# An antibody Fv against RusA

The target was the crossover junction endodeoxyribonuclease RusA.

Target sequence: METVRLELPIPPLVNHYWRHITIKGTPRTLISARGRDFRKNVMQIVGDEKKALKIDSRVKVNVVVCPPDRRKRDIDGYLKALLDSLTHAGVWLDDEQVDSIYITRGEVVKGGKAVVEILPMEV

Starting Fv: VH: EVQLVESGGGLMRPGGSLKLSCAASGFTFSNNGISWVRQTPEKRLEWVAYINFDGSKKYYADTEKGRFTISRDNAKNTLYLQLSSLKIEDTAMYYCVRPGSSGYSTYYWGQGTSVTVSS VL: DIKMTQSPSSMYASLGERVTFTCKASQDVKDDVSWFQQRPGKSPKTLIYRADYLADGVPSRFSGSGSGQDYSLTISSLEYEDMGVYFCLQYLERIRTFGGGTKLELK

The predicted pose of the binder on its target:
């Protein structure tokens, strides 16, 4: 397969992606409103660019996250929302297909962004 | 040079069992999900089952749930389909099917193995 | 499972004629539709994916269109080699489903 490139809005950090509630003493983890909005935006971009490819092979993923300001944020905190939303948008079938992740903090960009490249695992 | 070669088909009575095999070559089998698809005598195509690259996830069509088991042996580059409780409507040509090199929903198909269920 | 309905089940056409196949999904499939050609005695071959993308090596006389629940495949000028059965496929879900097929025969 050829390299797949997407430019996405900056993902919410993992602690803003999930919502934890208790129903009758049983803990539940649900996607937050910010998480649902991010999924929707990713789904629209993936759809508009015709990249709901349903890749079913093992892949490498390279990510450059360009934050919206100079506030300190752990760069691995973006990964859960990013991978979950790409799965939901149908870029691949399941994020367990991702064997390698390389993530780098990029330069500050107004509004923030994430640049994603998806490559085959074959040599 | 992707090759998929199905085998193990035959003539069966209703209620019988049969195990189909698909030998794969020309690609890294363990990197890819793979499916069984069948074509009935009426020429209808039915996607039967899917298994992911390491076999940890398996999905079945509603009509075949509970009677068929998909499996793989990545050391032998072989896909399997265990057919159980066979019915006359399971009569079909069975293909193993792999996604194509374009990264889109383009597929490589084997030549098929024939399963006939009759009394 | 999402049902894909193709009509008609067969059609007759003359060389050079414009031919259109239709396929209707039981729900919005978000352009996750492929079209396949099956020649007699052969395995199916992908013609179109993602509703309107032409697969590599497929002649430009083939085109796809549609959105939502309604999709079509068109042959702009029929050639002798185009005889066979044409199938649509939805791949929105992990278990994919085919339409019933349309057989194309020379008039």
């Amino acid at each position: 397969m050829e390299t797949v490139r997407l430019e996405l809005p900056i993902p919410p950090l993992v602690n803003h992606y999930w919502r934890h509630i208790t129903i009758k003493g049983t803990p539940r983890t649900l996607i937050s409103a910010r998480g649902r909005d991010f999924r929707k935006n990713v789904m629209q971009i993936v759809g508009d660019e015709k990249k709901a490819l349903k890749i079913d092979s093992r892949v490498k993923v390279n990510v450059v996250v360009c934050p919206p300001d100079r506030r300190k944020r752990d760069i691995d905190g973006y990964l859960k929302a990013l991978l979950d939303s790409l799965t939901h948008a149908g870029v691949w079938l399941d994020d367990e297909q991702v064997d390698s992740i390389y993530i780098t903090r990029g330069e500050v960009v107004k509004g923030g962004k994430a640049v994603v490249e998806i490559l085959p695992m074959e040599v | 040079e992707v090759q998929l070669v199905e085998s193990g088909g035959g003539l069966m009575r209703p209620g019988g069992s049969l195990k189909l095999s698909c030998a794969a070559s020309g690609f890294t089998f363990s990197n890819n999900g793979i499916s069984w698809v069948r074509q009935t005598p009426e020429k209808r195509l039915e996607w039967v089952a899917y298994i992911n690259f390491d076999g940890s996830k398996k999905y079945y069509a509603d009509t075949e749930k509970g009677r068929f088991t998909i499996s793989r042996d990545n050391a032998k580059n072989t896909l399997y389909l265990q057919l159980s409780s066979l019915k006359i409507e399971d009569t079909a040509m069975y293909y193993c099917v792999r996604p194509g090199s374009s990264g889109y929903s383009t597929y490589y198909w084997g030549q098929g193995t024939s399963v006939t269920v009759s009394s | 499972d999402i049902k894909m309905t193709q009509s008609p089940s067969s059609m007759y056409a003359s060389l050079g004629e414009r031919v259109t196949f239709t396929c209707k999904a039981s729900q919005d499939v978000k352009d996750d539709v492929s079209w396949f050609q099956q020649r007699p005695g052969k395995s199916p071959k992908t013609l179109i994916y993602r509703a309107d993308y032409l697969a590599d090596g497929v002649p430009s006389r083939f085109s796809g269109s549609g959105s939502g629940q309604d999709y079509s495949l068109t042959i702009s000028s029929l050639e002798y080699e185009d005889m066979g059965v044409y199938f649509c496929l939805q791949y929105l879900e992990r278990i994919r489903t085919f339409g019933g097929g349309t057989k194309l025969e020379l008039k």

All structures and outcomes here were computed, not measured.

## Heavy-chain loops around target Asp56, Arg58 and Glu96

The first design put serine in place of heavy Asp54 and tyrosine in place of heavy Pro99, numbering each chain sequentially. The aspartate had no stable partner, and the proline grazed target Asp56. With both swaps, the Fv was predicted to outbind the start, and it became the baseline. Heavy Ser54 hydrogen-bonded to target Glu96, while target Asp56 gained packing from heavy Tyr99 and a hydrogen bond from heavy Tyr50. Removing a negative charge beside a glutamate may have helped, as may the added packing.

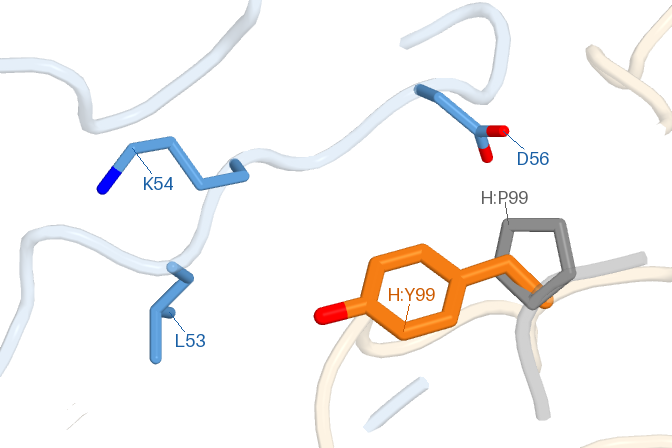
Tyrosine (orange) in place of heavy Pro99 (gray), with target Leu53, Lys54 and Asp56 in blue. The close-ups each come from a single predicted structure, whose polar contacts are dashed; the text goes by what most predictions agree on, which may be fewer bonds.

Next came glutamate in place of heavy Asn31 and arginine in place of heavy Gly33. The asparagine had held target Arg58 through packing and hydrogen bonds, and the glycine had paired backbones with target Asp56. Swapping these in left a far weaker predicted binder. It could not be placed reliably, perhaps because the longer side chains disrupted the close backbone approach.

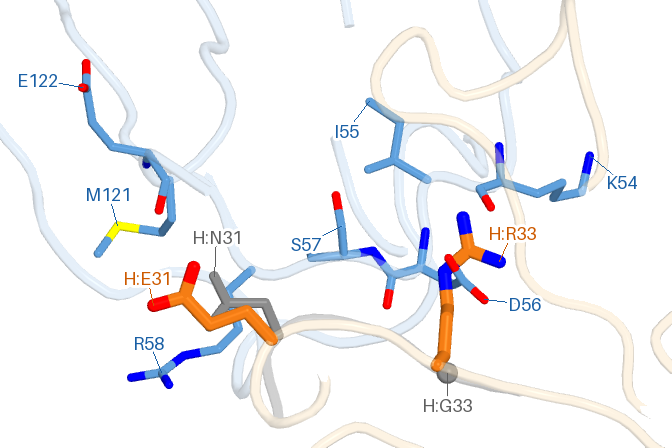
Glutamate and arginine in place of heavy Asn31 and Gly33, overlaid on the earlier pose near target Asp56 and Arg58.

Tryptophan in place of heavy Ser30, which brushed target Arg58, was paired with asparagine in place of heavy Ser56, which hydrogen-bonded to target Glu96. As a variant of the baseline, this was a much poorer binder in the prediction. No trustworthy pose emerged, so crowding by the tryptophan was only a guess.

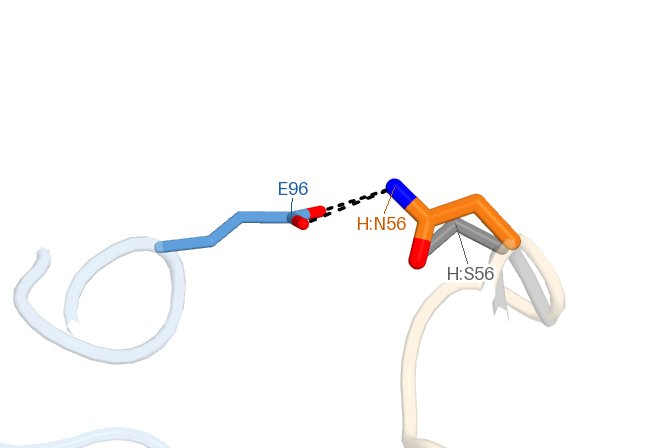
Asparagine in place of heavy Ser56, beside target Glu96.

Another design put leucine in place of heavy Phe53, alanine in place of heavy Ser54 and arginine in place of heavy Lys57. On the target, the ring had rested against Arg58, Glu96 and Gln97, the serine had bonded to Glu96, and the lysine had formed a salt bridge with Asp94. When these swaps were introduced, predicted binding fell sharply. The pose was uncertain, and any of those interactions could have suffered.

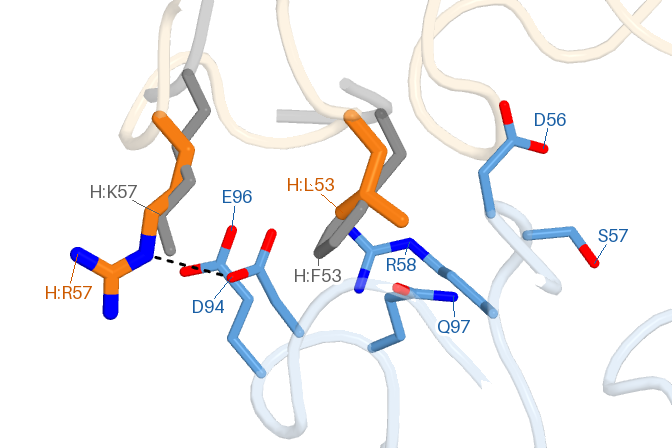
Leucine and arginine in place of heavy Phe53 and Lys57, near target Arg58, Asp94, Glu96 and Gln97.

Valine in place of heavy Phe53 and asparagine in place of heavy Ser56 changed that same ring and a hydroxyl bonded to target Glu96. With these in place, the Fv was predicted to underperform the baseline. Its position was unresolved, but a short, branched valine probably could not cover the ring's footprint.

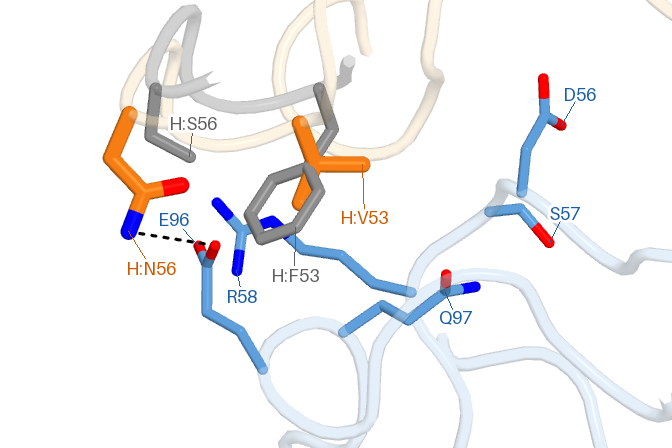
Valine and asparagine in place of heavy Phe53 and Ser56, near target Arg58, Glu96 and Gln97.

## The rim of the interface

Lysine in place of heavy Thr28, which grazed target Val123, came with arginine in place of light Lys30, which had no regular partner. The swaps left a stronger predicted binder, and both were carried forward. Heavy Lys28 made no lasting contact and light Arg30 only brushed target Met43, so the contacts did not explain the gain.

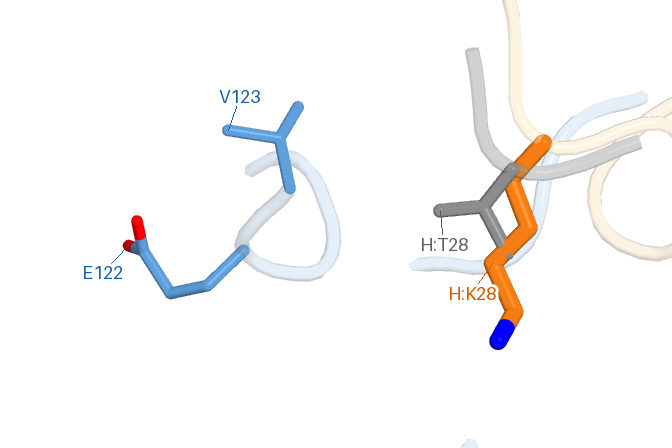
Lysine in place of heavy Thr28, near target Glu122 and Val123.

The next design had phenylalanine in place of heavy Ser56, glycine in place of light Tyr53 and lysine in place of light Arg94. The serine had bonded to target Glu96, the tyrosine had leaned on target Lys50, and the arginine had packed against target Leu93 and bonded to its backbone. This variant was predicted to bind about as well as the baseline and was not kept. Heavy Phe56 and light Lys94 only skimmed the old partners, and light Gly53 had none, suggesting those interactions were dispensable.

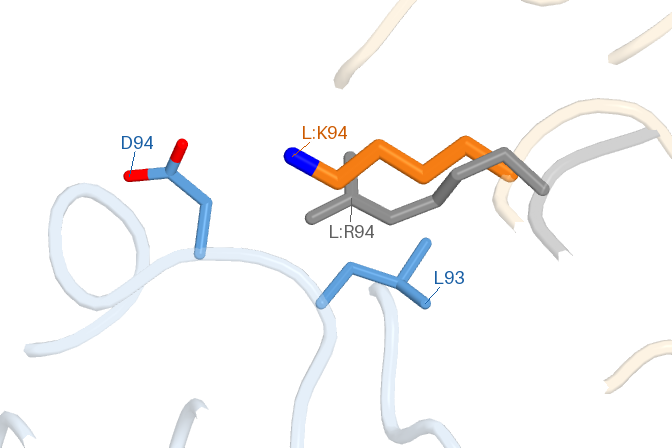
Lysine in place of light Arg94, beside target Leu93 and Asp94.

## Heavy CDR2 against target Glu96 and Gln97

Phenylalanine went in place of heavy Asn52, a hydrogen-bond partner of target Glu96, and aspartate in place of heavy Phe53, the ring over target Arg58, Glu96 and Gln97. Once these were introduced, computed binding weakened greatly. No reliable pose was found. Plausibly the glutamate had both lost a donor and acquired a repelling neighbor.

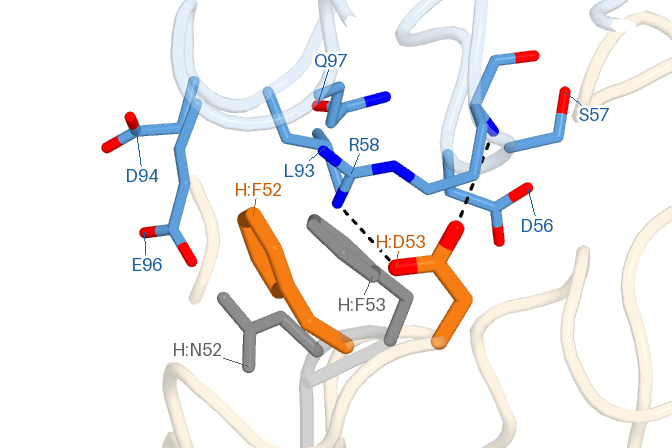
Phenylalanine and aspartate in place of heavy Asn52 and Phe53, near target Arg58, Glu96 and Gln97.

Alanine in place of heavy Phe53 trimmed the same ring, while valine in place of light Asp52 replaced a salt-bridge partner of target Lys50. With this pair, predicted binding fell far below the baseline. Heavy Ala53 reached only target Arg58, light Val52 had no stable contact, and heavy Asn31 lost a hydrogen bond to that arginine. Lost packing and lost charge pairing could both have contributed.

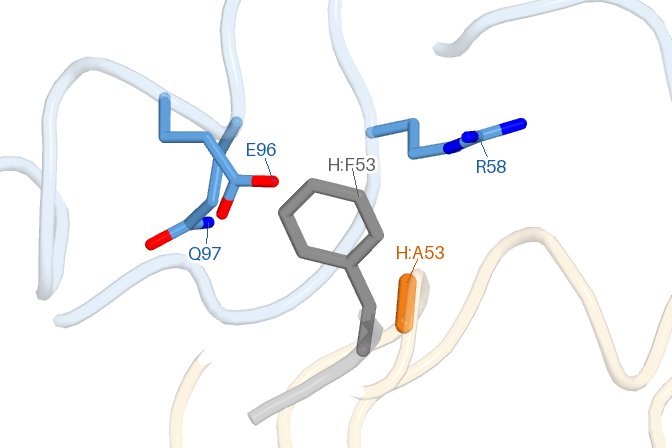
Alanine in place of heavy Phe53, with target Arg58, Glu96 and Gln97.

## The CDR3 loops and their neighbors around target Lys54

Glycine in place of heavy Ser101, which brushed target Met1, accompanied asparagine in place of light Asp32, which formed a salt bridge with target Lys54. Swapping these in left predicted binding about equal, and the baseline stood. Light Asn32 hydrogen-bonded to the lysine and heavy Tyr99 now packed against it, perhaps making up for the missing charge.

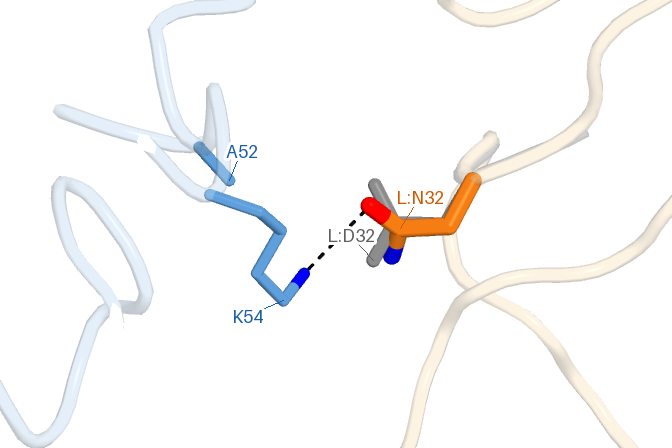
Asparagine in place of light Asp32, near target Ala52 and Lys54.

Then came aspartate in place of heavy Ser54, arginine in place of heavy Tyr99 and lysine in place of light Leu92. The old residues had, respectively, bonded to target Glu96, packed against target Asp56 and grazed target Lys54. This variant was a weaker predicted binder than the baseline. Heavy Arg99 bonded to the backbone of target Leu53 and Lys54, and light Lys92 made a backbone hydrogen bond with the latter, but heavy Asp54 had no partner. The new bonds apparently did not repay the losses.

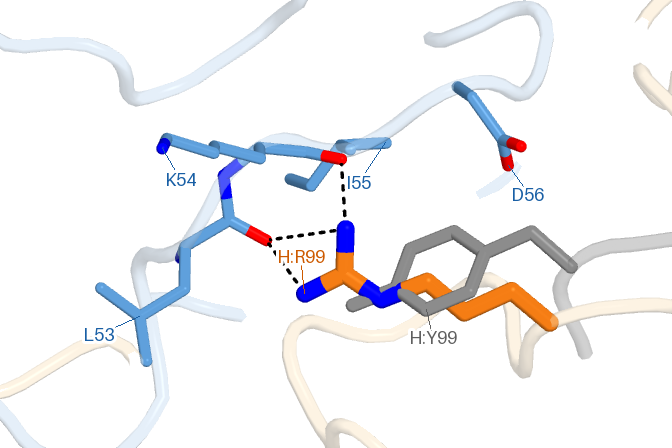
Arginine in place of heavy Tyr99, along target Leu53 to Asp56.

Arginine in place of heavy Tyr99 was also tried with tyrosine in place of heavy Phe53, changing the rings on target Asp56 and on target Arg58, Glu96 and Gln97. When both were introduced, modelled binding weakened. Heavy Tyr53 traded packing against target Glu96 for a bond to its backbone, and heavy Arg99 bonded to the backbone of target Lys54. Again, hydrogen bonds seemed a poor exchange for aromatic packing, though neither swap was isolated.

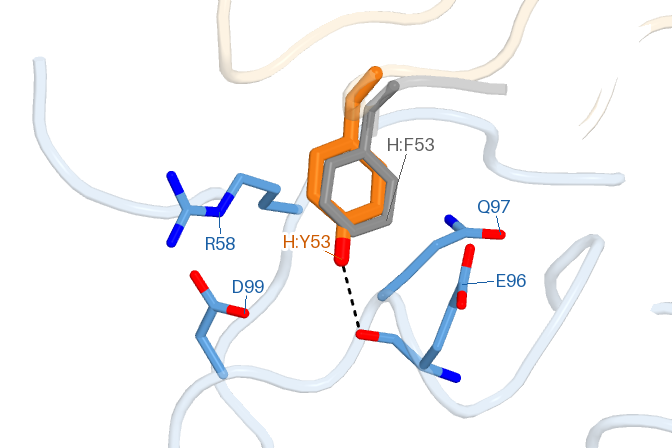
Tyrosine in place of heavy Phe53, with target Arg58, Glu96, Gln97 and Asp99.

Phenylalanine in place of heavy Tyr104 was combined with aspartate in place of light Tyr91. The heavy tyrosine had rested on target Leu53; the light one had packed against target Lys54 and made a backbone hydrogen bond with it. With these swaps, the Fv was predicted to trail the baseline. Heavy Phe104 shifted onto target Glu2 and Val4, and light Asp91 hardly reached the lysine, suggesting that an opposite charge could not stand in for the ring.

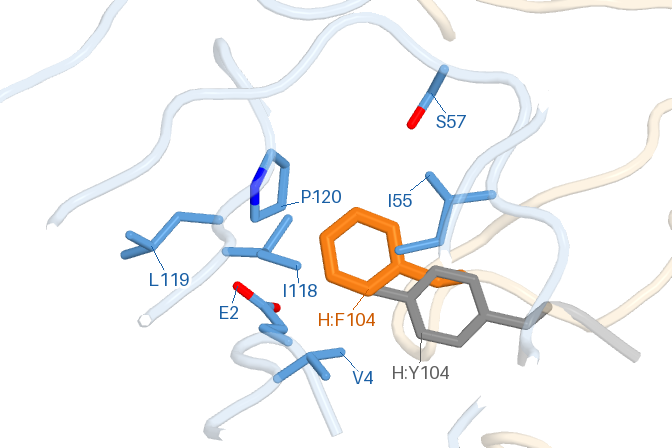
Phenylalanine in place of heavy Tyr104, near target Glu2, Val4, Ile55 and Pro120.

Another design put phenylalanine in place of heavy Asn32, arginine in place of heavy Tyr104 and glutamate in place of light Arg30. On the target, the asparagine had grazed Asp56 and Ser57, the tyrosine had lain against Leu53, and the arginine had brushed Met43. The swaps left a weaker predicted binder. Heavy Phe32 packed against target Ser57 and heavy Arg104 against target Leu53, while light Glu30 had no partner. Light Asp52 and Tyr53 both released target Lys50, so part of the cost may have been indirect.

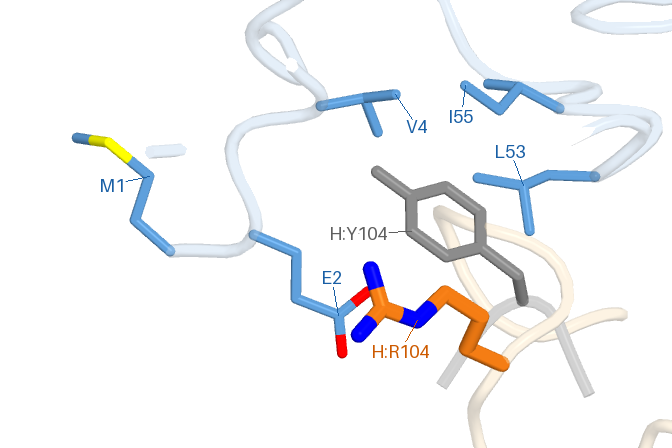
Arginine in place of heavy Tyr104, near target Glu2, Leu53 and Ile55.

Glycine in place of heavy Ser101 returned, now with tyrosine in place of light Leu92. The old residues had only skimmed target Met1 and Lys54, respectively. This variant was a stronger predicted binder and became the baseline. The new residues touched those partners just as lightly, but target Asp56 gained packing from heavy Tyr50 and hydrogen bonds from heavy Tyr104. The loops may have settled differently, although the glycine had brought no gain in its earlier pairing.

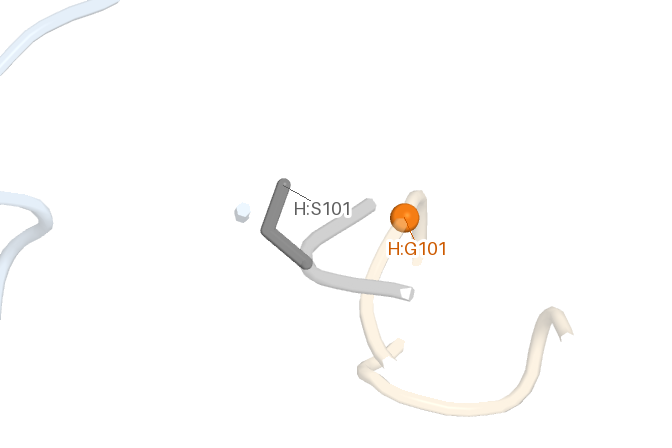
Glycine in place of heavy Ser101, with no target residue near enough to draw.

Next were phenylalanine in place of heavy Ser56, asparagine in place of light Asp32 and lysine in place of light Arg94. At stake were a hydrogen bond to target Glu96, the salt bridge to target Lys54 and the hold on target Leu93. When the swaps were introduced, predicted binding improved, and all were kept. The new residues made only glancing contacts, and heavy Tyr104 left target Met1. However, heavy Lys28 paired backbones with target Glu122 and packed against target Val123, while heavy Asn31 bonded to the backbone of target Met121. This grip on the C-terminus may explain the gain. Each swap had appeared in a neutral design, so context probably mattered.

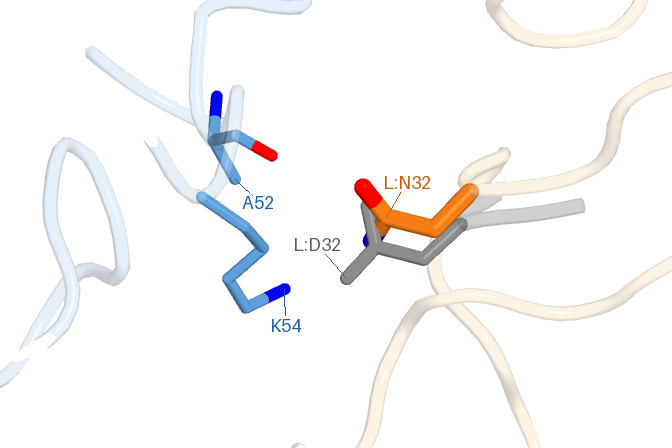
Asparagine in place of light Asp32, beside target Ala52 and Lys54.

Arginine in place of heavy Tyr99 was then paired with phenylalanine in place of heavy Tyr104. The former tyrosine had bonded to the backbone of target Leu53; the latter had packed against target Ile55, Pro120 and Glu122 and hydrogen-bonded to target Asp56 and Ser57. With these swaps, the Fv was predicted to bind far more weakly than the baseline. Heavy Arg99 kept the backbone bond, but heavy Phe104, lacking a hydroxyl, lay among hydrophobic target residues including Val4, Ile55 and Pro120. Light Arg96 gained a salt bridge to target Asp56, yet heavy Lys28 released the C-terminus and heavy Asn31 lost a bond to target Arg58, suggesting that the disturbance had spread.

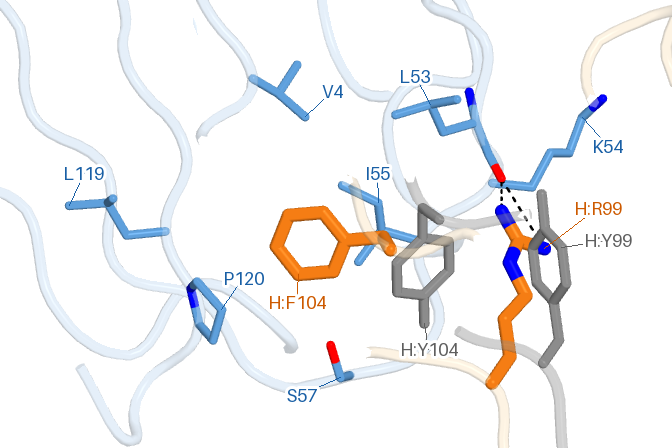
Arginine and phenylalanine in place of heavy Tyr99 and Tyr104, near target Val4, Leu53, Ile55 and Pro120.

## The whole interface

The best design was the sixteenth, predicted to bind far better than the start, with a confidently modelled interface. It had acquired heavy Lys28, Ser54, Phe56, Tyr99 and Gly101, and light Arg30, Asn32, Tyr92 and Lys94.

Its sequence: VH: EVQLVESGGGLMRPGGSLKLSCAASGFKFSNNGISWVRQTPEKRLEWVAYINFSGFKKYYADTEKGRFTISRDNAKNTLYLQLSSLKIEDTAMYYCVRYGGSGYSTYYWGQGTSVTVSS VL: DIKMTQSPSSMYASLGERVTFTCKASQDVRDNVSWFQQRPGKSPKTLIYRADYLADGVPSRFSGSGSGQDYSLTISSLEYEDMGVYFCLQYYEKIRTFGGGTKLELK

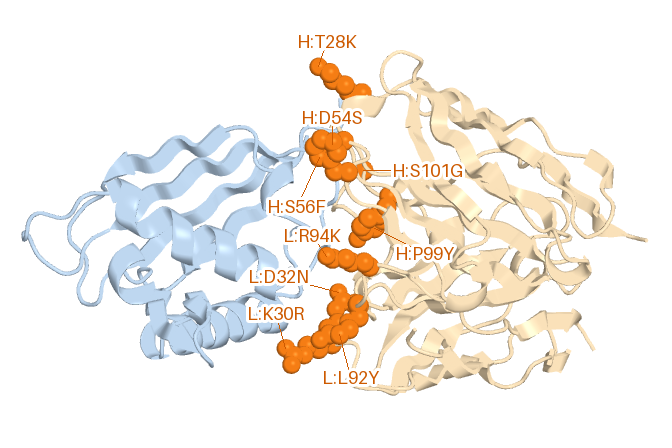
The final complex, with the target pale blue, the Fv pale orange and side chains changed from the start as orange spheres.

The predictions favored a binder lying close along target Leu53 to Arg58, with heavy Asn31 and Gly33 pairing backbones and tyrosines at heavy 50, 99 and 104 and light 91 and 92. Around target Asp94 to Gln97, they favored phenylalanine at heavy 53, small neutral hydrogen-bond donors at heavy 52 and 54, and lysine at heavy 57. Light Asp31 and Asp52 complemented target Lys50, while heavy Lys28, Asn32 and Arg98 held the C-terminus around target Glu122. Heavy 56 and light 32 and 94 tolerated change.

The predictions disfavored designs that replaced heavy Phe53, heavy Tyr104 or light Tyr91, put arginine at heavy 99, added acids near target Glu96, or brought long charged side chains into heavy 31 and 33. Because the swaps always came in groups, these preferences were inferred from combinations.